# Reviewing an antibody interface with a BlaI/MecI/CopY family regulator

This site on a BlaI/MecI/CopY family transcriptional regulator from an unclassified Clostridioides mixes aliphatic side chains with acids, bases and amides. A binder has to cover the greasy patches without leaving the polar groups between them buried and unpaired.

Target sequence: MLIQKIPQAELKIMKFIWKKNSIVTSKEIVVAMELECDWKQTTTLTLLRKLVEKNFLYAERIKGLTHYEIIITKEIYLQFITKKFLEEVHSSSIESLFSSLEEVYSSSIESLISALEDYLTINKKS

Starting antibody Fv: VH: QVQLVQSGAEVKKPGASVKVSCKASGFTFTNYIMHWVRQAPGQRLEWMGWIDMNEGEKIYDAKFQGRVTITRDTSASTAYMELSSLRSEDTAVYYCARRAVNQGNKYVWGQGTLVTVSS VL: DIVMTQSPDSLAVSLGERATINCKSSQSLLESDIQLYLLAWYQQKPGQPPKLLIYWRPIFLSGVPDRFSGSGSGTDFTLTISSLQAEDVAVYYCKQYHDSHTFGGGTKVEIK

Structure prediction before any mutation:
Amino acid sequence: MLIQKIPQAELKIMKFIWKKNSIVTSKEIVVAMELECDWKQTTTLTLLRKLVEKNFLYAERIKGLTHYEIIITKEIYLQFITKKFLEEVHSSSIESLFSSLEEVYSSSIESLISALEDYLTINKKS
Amino acid sequence: QVQLVQSGAEVKKPGASVKVSCKASGFTFTNYIMHWVRQAPGQRLEWMGWIDMNEGEKIYDAKFQGRVTITRDTSASTAYMELSSLRSEDTAVYYCARRAVNQGNKYVWGQGTLVTVSS
Amino acid sequence: DIVMTQSPDSLAVSLGERATINCKSSQSLLESDIQLYLLAWYQQKPGQPPKLLIYWRPIFLSGVPDRFSGSGSGTDFTLTISSLQAEDVAVYYCKQYHDSHTFGGGTKVEIK
């Protein structure tokens, strides 16, 4: 279990790559982040390095282009964040629960409820 | 659990072609790159190329360009490597490998397929 | 093409002693986009496929013992086994992925 929670900036890059669901190049990511976030190339490349160091992405260079392969899928990261957050609920407020889950799901309360129901189902069997 | 199961050993004559299959079994819920690597007896490993199993983009090492064809069948979760114009120096164990999800940058390897090229 | 040269070809080390394996590339392996060297170390035991051990940077992969460490920069890279164990008997390969993929010639590590 070497998954770690990543900052929002790194998560924006991962959301783009997860949506592509294929190998992507530095150029594709830099262009996307410039268009979506108005980020400089150096900002995007720095965050890509951090994602590679955290084992979210694998990087290799072929024919002068750097290619990135997904290591940690969106589904696995969501499972990790949901599990980690629910374990913290034993010592955390309910407001913290909703805030953290909304950051990951970037979607409606229905998505948050579904994730919680899945967690509770797993724990009932223990 | 994901396993890579390769087709069986083959004996070929010079000039023939060989096509090795690599079937992934278990849950397939992530994007994959399938690599092909070979090792001749007593020799170093040689990377042959990879294929993006989702969109089918492929890249070959220059050494094999023109003789290797890597393909996939997404409905069968199977990758293929075909090597044409075989020579005796193509005698090797051929491996498929993919990155293990959630285990860092480890690879899951097929069991290997011995291809023997002899007259 | 990037040539990968390993030394020594074989190495005999007593249990519990340090093993040091060197790898030299014909060109820098620095990926300037992300400021990382694109080099990895693999372990291959007899009758088994290669197993990824570590990347260039000393960041552990899950399931790799702490006794394995990687170092180096530019064109010169080192794998160190700080205290050799019986299960570490294997052939070790460096691999570059800065221009295609190229493996080194391997270093066979044995118990002295």

All structures and outcomes here were computed by a predictive model, and none was measured. Numbering is sequential along each chain. Binder residues are marked heavy or light, and unmarked residues belong to the target. Each round was built on and compared with the current lead, initially the starting design.

## Round 1: heavy V101P/light Y97P

Heavy V101 in CDR-H3 grazed I71 and I76, while light Y97 in CDR-L3 lay against A59 and E60 and paired its backbone with that of R61. The double replacement was predicted to be damaging and was dropped. The model could not place this variant reliably. Either proline may have distorted its loop.

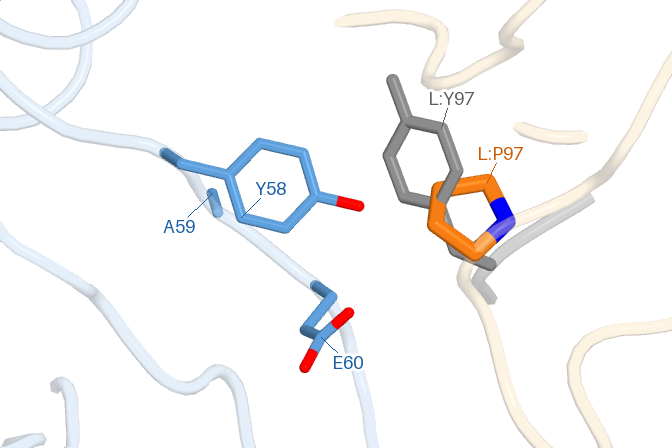
Light Y97P is shown near target Y58, A59 and E60, with the old side chain gray, the new one orange and target residues blue. Throughout, dashed lines are the polar contacts of just the one model drawn; the description keeps to bonds found in a majority of the models.

## Round 2: light E31Y/H101Y

Light E31 in CDR-L1 formed a salt bridge with R61 and a hydrogen bond to T66, and light H101 in CDR-L3 hydrogen-bonded to E60. This variant was inferior by the score, so the starting design stayed. No dependable pose emerged. Tyrosine may have been too bulky for one or both polar sites.

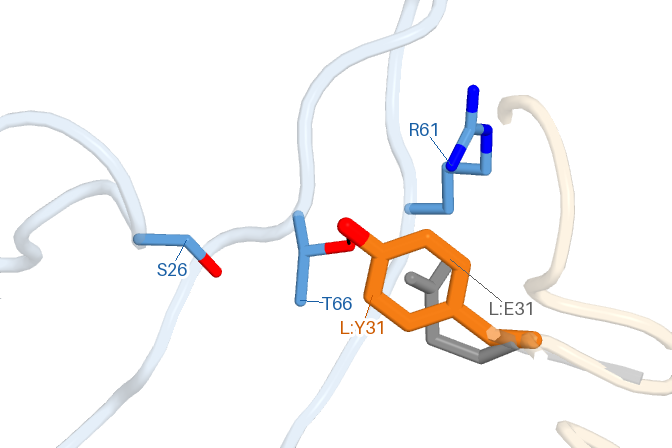
Light E31Y is shown with target S26, R61 and T66.

## Round 3: heavy N31I

Heavy N31 in CDR-H1 only brushed N21. With isoleucine there, the design was far more likely to bind, by the model, and became the current lead. Heavy I31 rested against N21 and I70, suggesting that a branched hydrophobe covered surface the amide had left unused. Elsewhere, light Q35 and light F60 gained backbone hydrogen bonds to R49 and N55, respectively, while heavy W47 lost contact with I62.

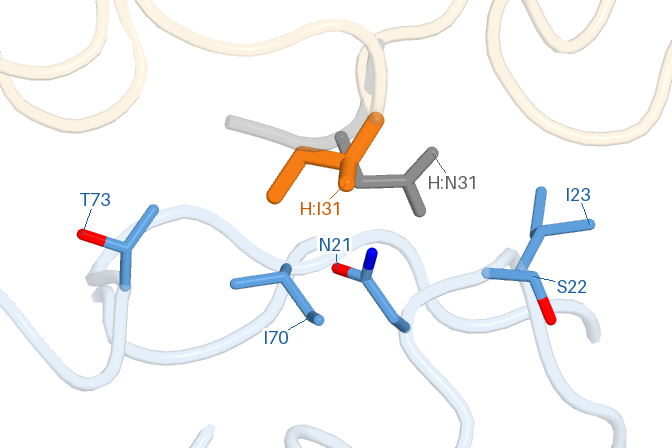
Heavy N31I is shown among target N21, S22, I23, I70 and T73.

## Round 4: heavy N105Q

Heavy N105 in CDR-H3 hydrogen-bonded to N55 and touched I71. Lengthening it to glutamine was predicted to be severely damaging, and asparagine stayed. Heavy Q105 still touched both residues but made no hydrogen bond, probably because the extra methylene put its amide out of position. Backbone hydrogen bonds between heavy I33 and E69 and between light Q35 and R49 also disappeared.

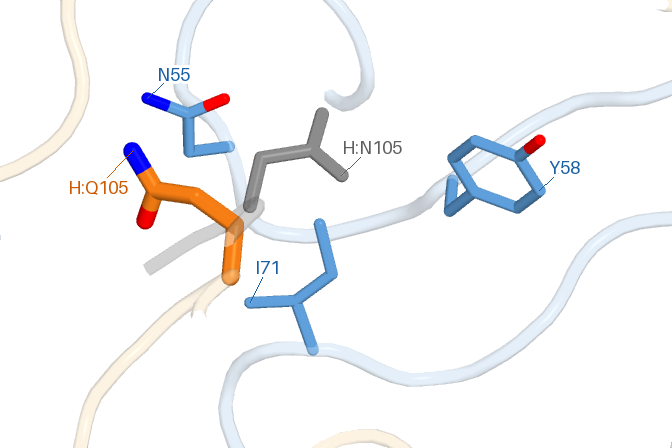
Heavy N105Q is shown beside target N55, Y58 and I71.

## Round 5: heavy N54D

Heavy N54 in CDR-H2 hydrogen-bonded to the backbone of N21. The aspartate variant was far inferior by the score and was discarded. Heavy D54 held no steady target contact, heavy W50 and heavy D52 lost interactions with I23, and heavy I33 lost its bond to E69. A carboxylate added near the acidic heavy D52 and heavy E55 plausibly unsettled the loop, a cost beyond the missing bond to N21.

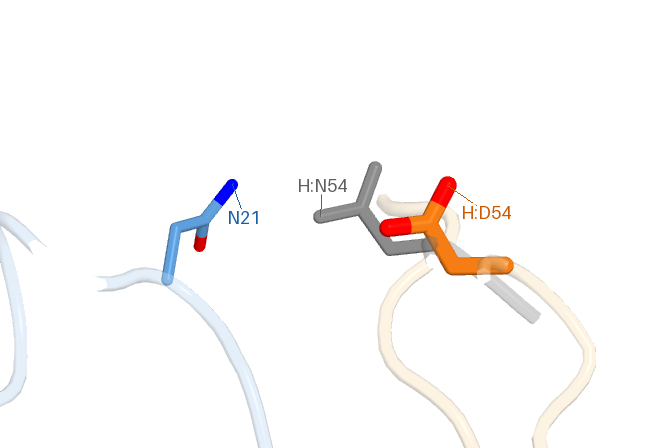
Heavy N54D is shown with target N21.

## Round 6: heavy E55R/light S100G

Heavy E55 in CDR-H2 leaned on S22, and light S100 in CDR-L3 shared a backbone hydrogen bond with R61. The pair was predicted to be advantageous, and both replacements joined the current lead. Heavy R55 kept the S22 contact, adding a hydrogen bond there and a salt bridge with E28. Light G100 preserved the bond to R61, although heavy I33 lost its bond to E69. Better charge matching is a plausible explanation, but neither replacement was tested alone.

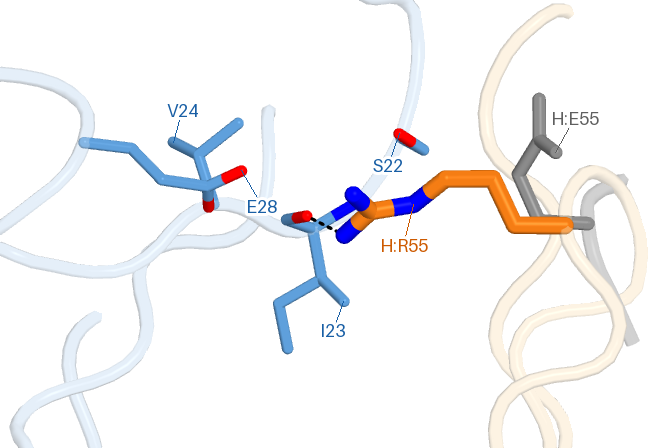
Heavy E55R is shown near target S22, I23, V24 and E28.

## Round 7: heavy T30Y/light P58K

Heavy T30 in CDR-H1 had no persistent partner on the target, while light P58 in CDR-L2 sat against E53. By the model, this variant was less likely to bind, and it was set aside. Heavy Y30 reached W18, N21, I70 and T73 and hydrogen-bonded to the K74 backbone, whereas light K58 found no stable contact. Losing the proline's contact or rigidity may have outweighed those gains, though the tyrosine could have carried its own cost.

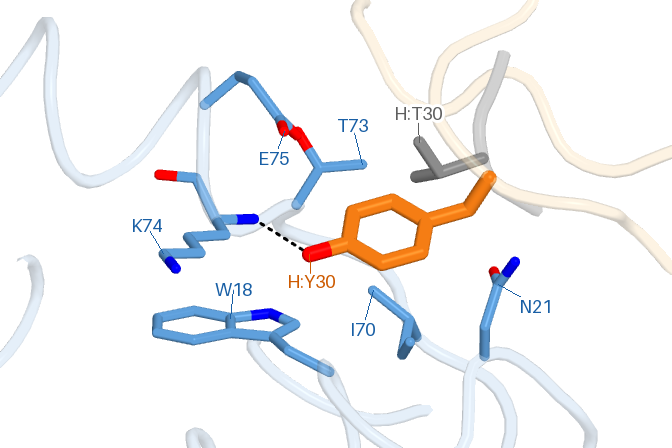
Heavy T30Y is shown among target W18, N21, I70, T73, K74 and E75.

## Round 8: light E31N

Light E31 still formed its salt bridge with R61, and it both touched and hydrogen-bonded to T66. The asparagine variant was far superior by the score and became the current lead. Light N31 gave up the salt bridge but kept the T66 bond. Light D33 gained a hydrogen bond to T66, light I34 reached V52, and light H98 added a backbone hydrogen bond to R61. A shorter, neutral side chain apparently let the surrounding loops settle more closely.

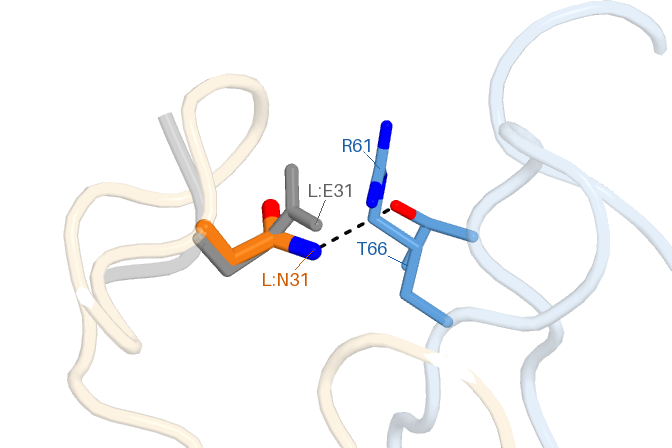
Light E31N is shown with target R61 and T66.

## Round 9: heavy N105Q/light I34V

Heavy N105 lay against N55 and I71, hydrogen-bonding to the former, and light I34 in CDR-L1 nestled among L48, R49, V52 and Y68. The combination was much less likely to bind, by the model, and was rejected. Heavy Q105 shifted to Y58, light V34 no longer reached V52, and heavy N102 lost its hydrogen bonds to T73. Given round 4, glutamine could account for the decline, leaving the valine's effect unresolved.

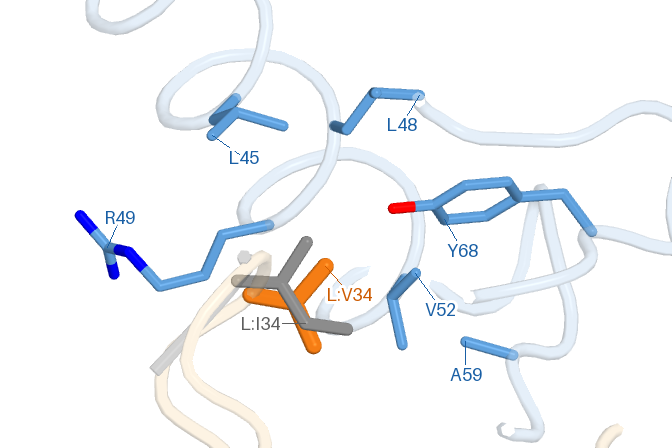
Light I34V is shown among target L45, L48, R49, V52, A59 and Y68.

## Round 10: heavy N54G/E57R

Within CDR-H2, heavy N54 bonded to the N21 backbone, and heavy E57 had no lasting target contact. The replacements were predicted to be tolerated, with no clear gain, so the current lead stood. Heavy G54 only skimmed N21, while heavy R57 hydrogen-bonded to H67. From this round alone, the effects could have cancelled or both been negligible.

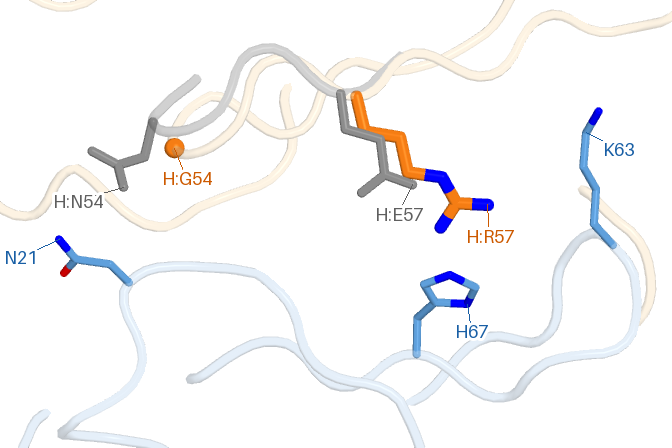
Heavy N54G/E57R is shown with target N21, K63 and H67.

## Round 11: heavy N54G

Here glycine alone replaced heavy N54, the partner of the N21 backbone. The variant was about level by the score and was not adopted. Contact with N21 became marginal, while heavy D52 settled against I23. The hydrogen bond therefore seemed dispensable, which points to the added charge as the problem in round 5.

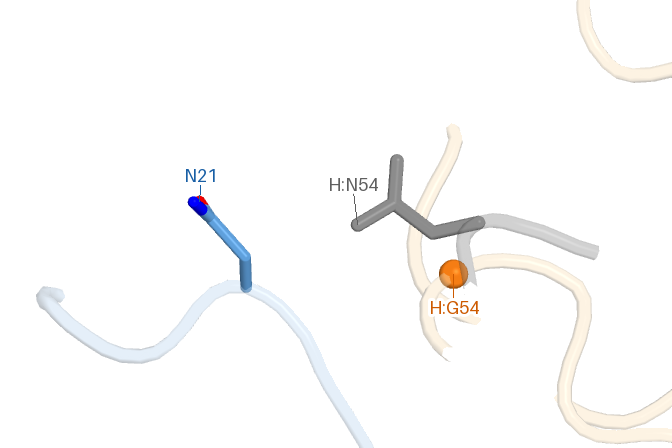
Heavy N54G is shown beside target N21.

## Round 12: heavy E57R

Heavy E57, which lacked a steady target partner, was next replaced on its own. By the model, binding was about as likely as before, and the current lead was retained. Heavy R57 bonded to H67 and heavy I59 reached K63, but heavy W47 and heavy W50 lost contact with I62 and H67, respectively. The gains and losses may have balanced.

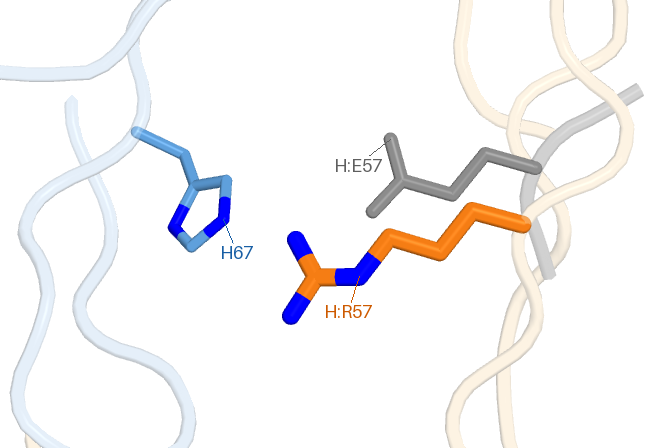
Heavy E57R is shown beside target H67.

## Round 13: heavy Y32K

Heavy Y32 in CDR-H1 made only glancing contact with E69. Lysine was predicted to be damaging and was not kept. Heavy K32 hydrogen-bonded to N21, but heavy F29 left T73, heavy W47 left I62, and heavy N105 lost its bond to N55. The aromatic ring may have braced the loops that made those contacts.

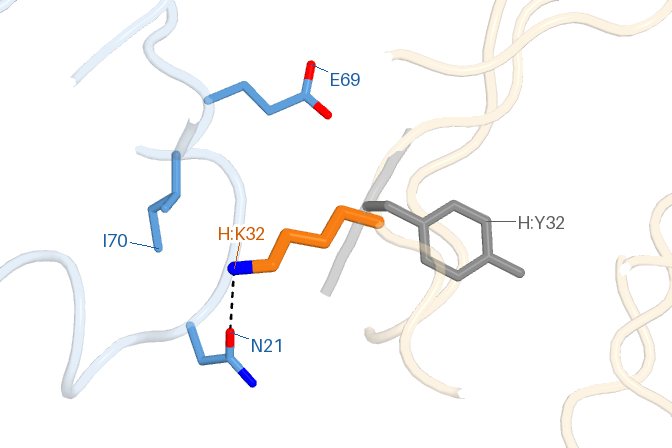
Heavy Y32K is shown near target N21, E69 and I70.

## Round 14: heavy R99V/light P58N

Heavy R99 in CDR-H3 lay against Y58 and E69 and formed a salt bridge with the latter, while light P58 now just grazed E53. The result was inferior by the score and was dropped. Heavy V99 scarcely reached E69, light N58 had no steady partner, and heavy N102 lost its hold on T73. Removing the arginine is the more evident explanation, although the proline's share was not separated.

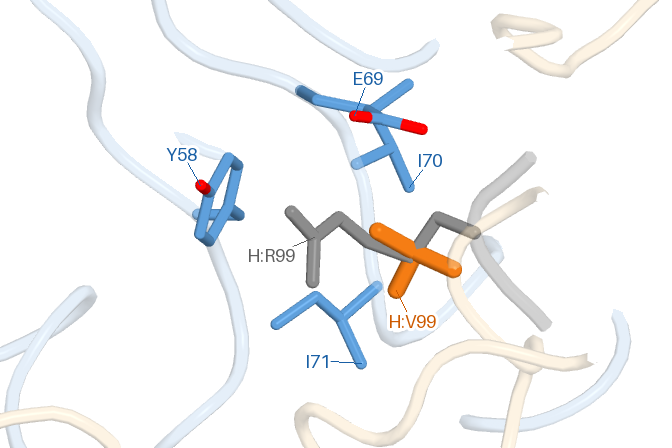
Heavy R99V is shown with target Y58, E69, I70 and I71.

## The final design: heavy N31I/E55R and light E31N/S100G

The best design was the one reached in round 8. It was far superior to the start by the score, and its interface was confidently predicted.

Final sequence: VH: QVQLVQSGAEVKKPGASVKVSCKASGFTFTIYIMHWVRQAPGQRLEWMGWIDMNRGEKIYDAKFQGRVTITRDTSASTAYMELSSLRSEDTAVYYCARRAVNQGNKYVWGQGTLVTVSS VL: DIVMTQSPDSLAVSLGERATINCKSSQSLLNSDIQLYLLAWYQQKPGQPPKLLIYWRPIFLSGVPDRFSGSGSGTDFTLTISSLQAEDVAVYYCKQYHDGHTFGGGTKVEIK

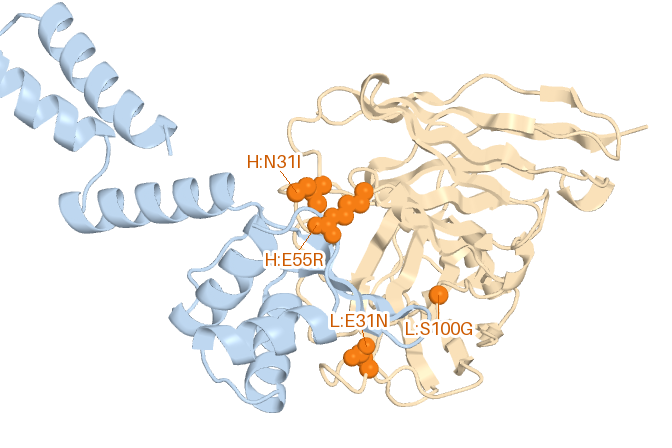
The whole final complex is shown with the target pale blue, the binder pale orange and the side chains that differ from the start as orange spheres.

## What this target wants from a binder

On the heavy chain, the predictions favor a branched hydrophobe at position 31 beside N21 and a short amide at 105 facing N55. They also support keeping tyrosine at heavy 32 and, less certainly, arginine at heavy 99 against E69. Heavy N102 at T73 and heavy W50 at E60 carried further modelled contacts but were never varied.

On the light chain, they favor a small, neutral hydrogen-bonding residue at position 31 beside T66. Aliphatic light I34 and light L36 covered the helix around R49 and V52, while CDR-L3 paired with the backbone of R61 and offered light H101 to E60. Light G100 and heavy R55 are supported only as a pair.

The predictions disfavor aspartate at heavy 54, although glycine was tolerated there, as was arginine at heavy 57. They also disfavor glutamine at heavy 105 and lysine at heavy 32. Paired replacements suggest caution with prolines at heavy 101 and light 97, tyrosines at light 31 and light 101, and removal of light P58. Overall, the predictions favor side chains that preserve or improve their neighbors' fit, since a new contact alone was often not enough.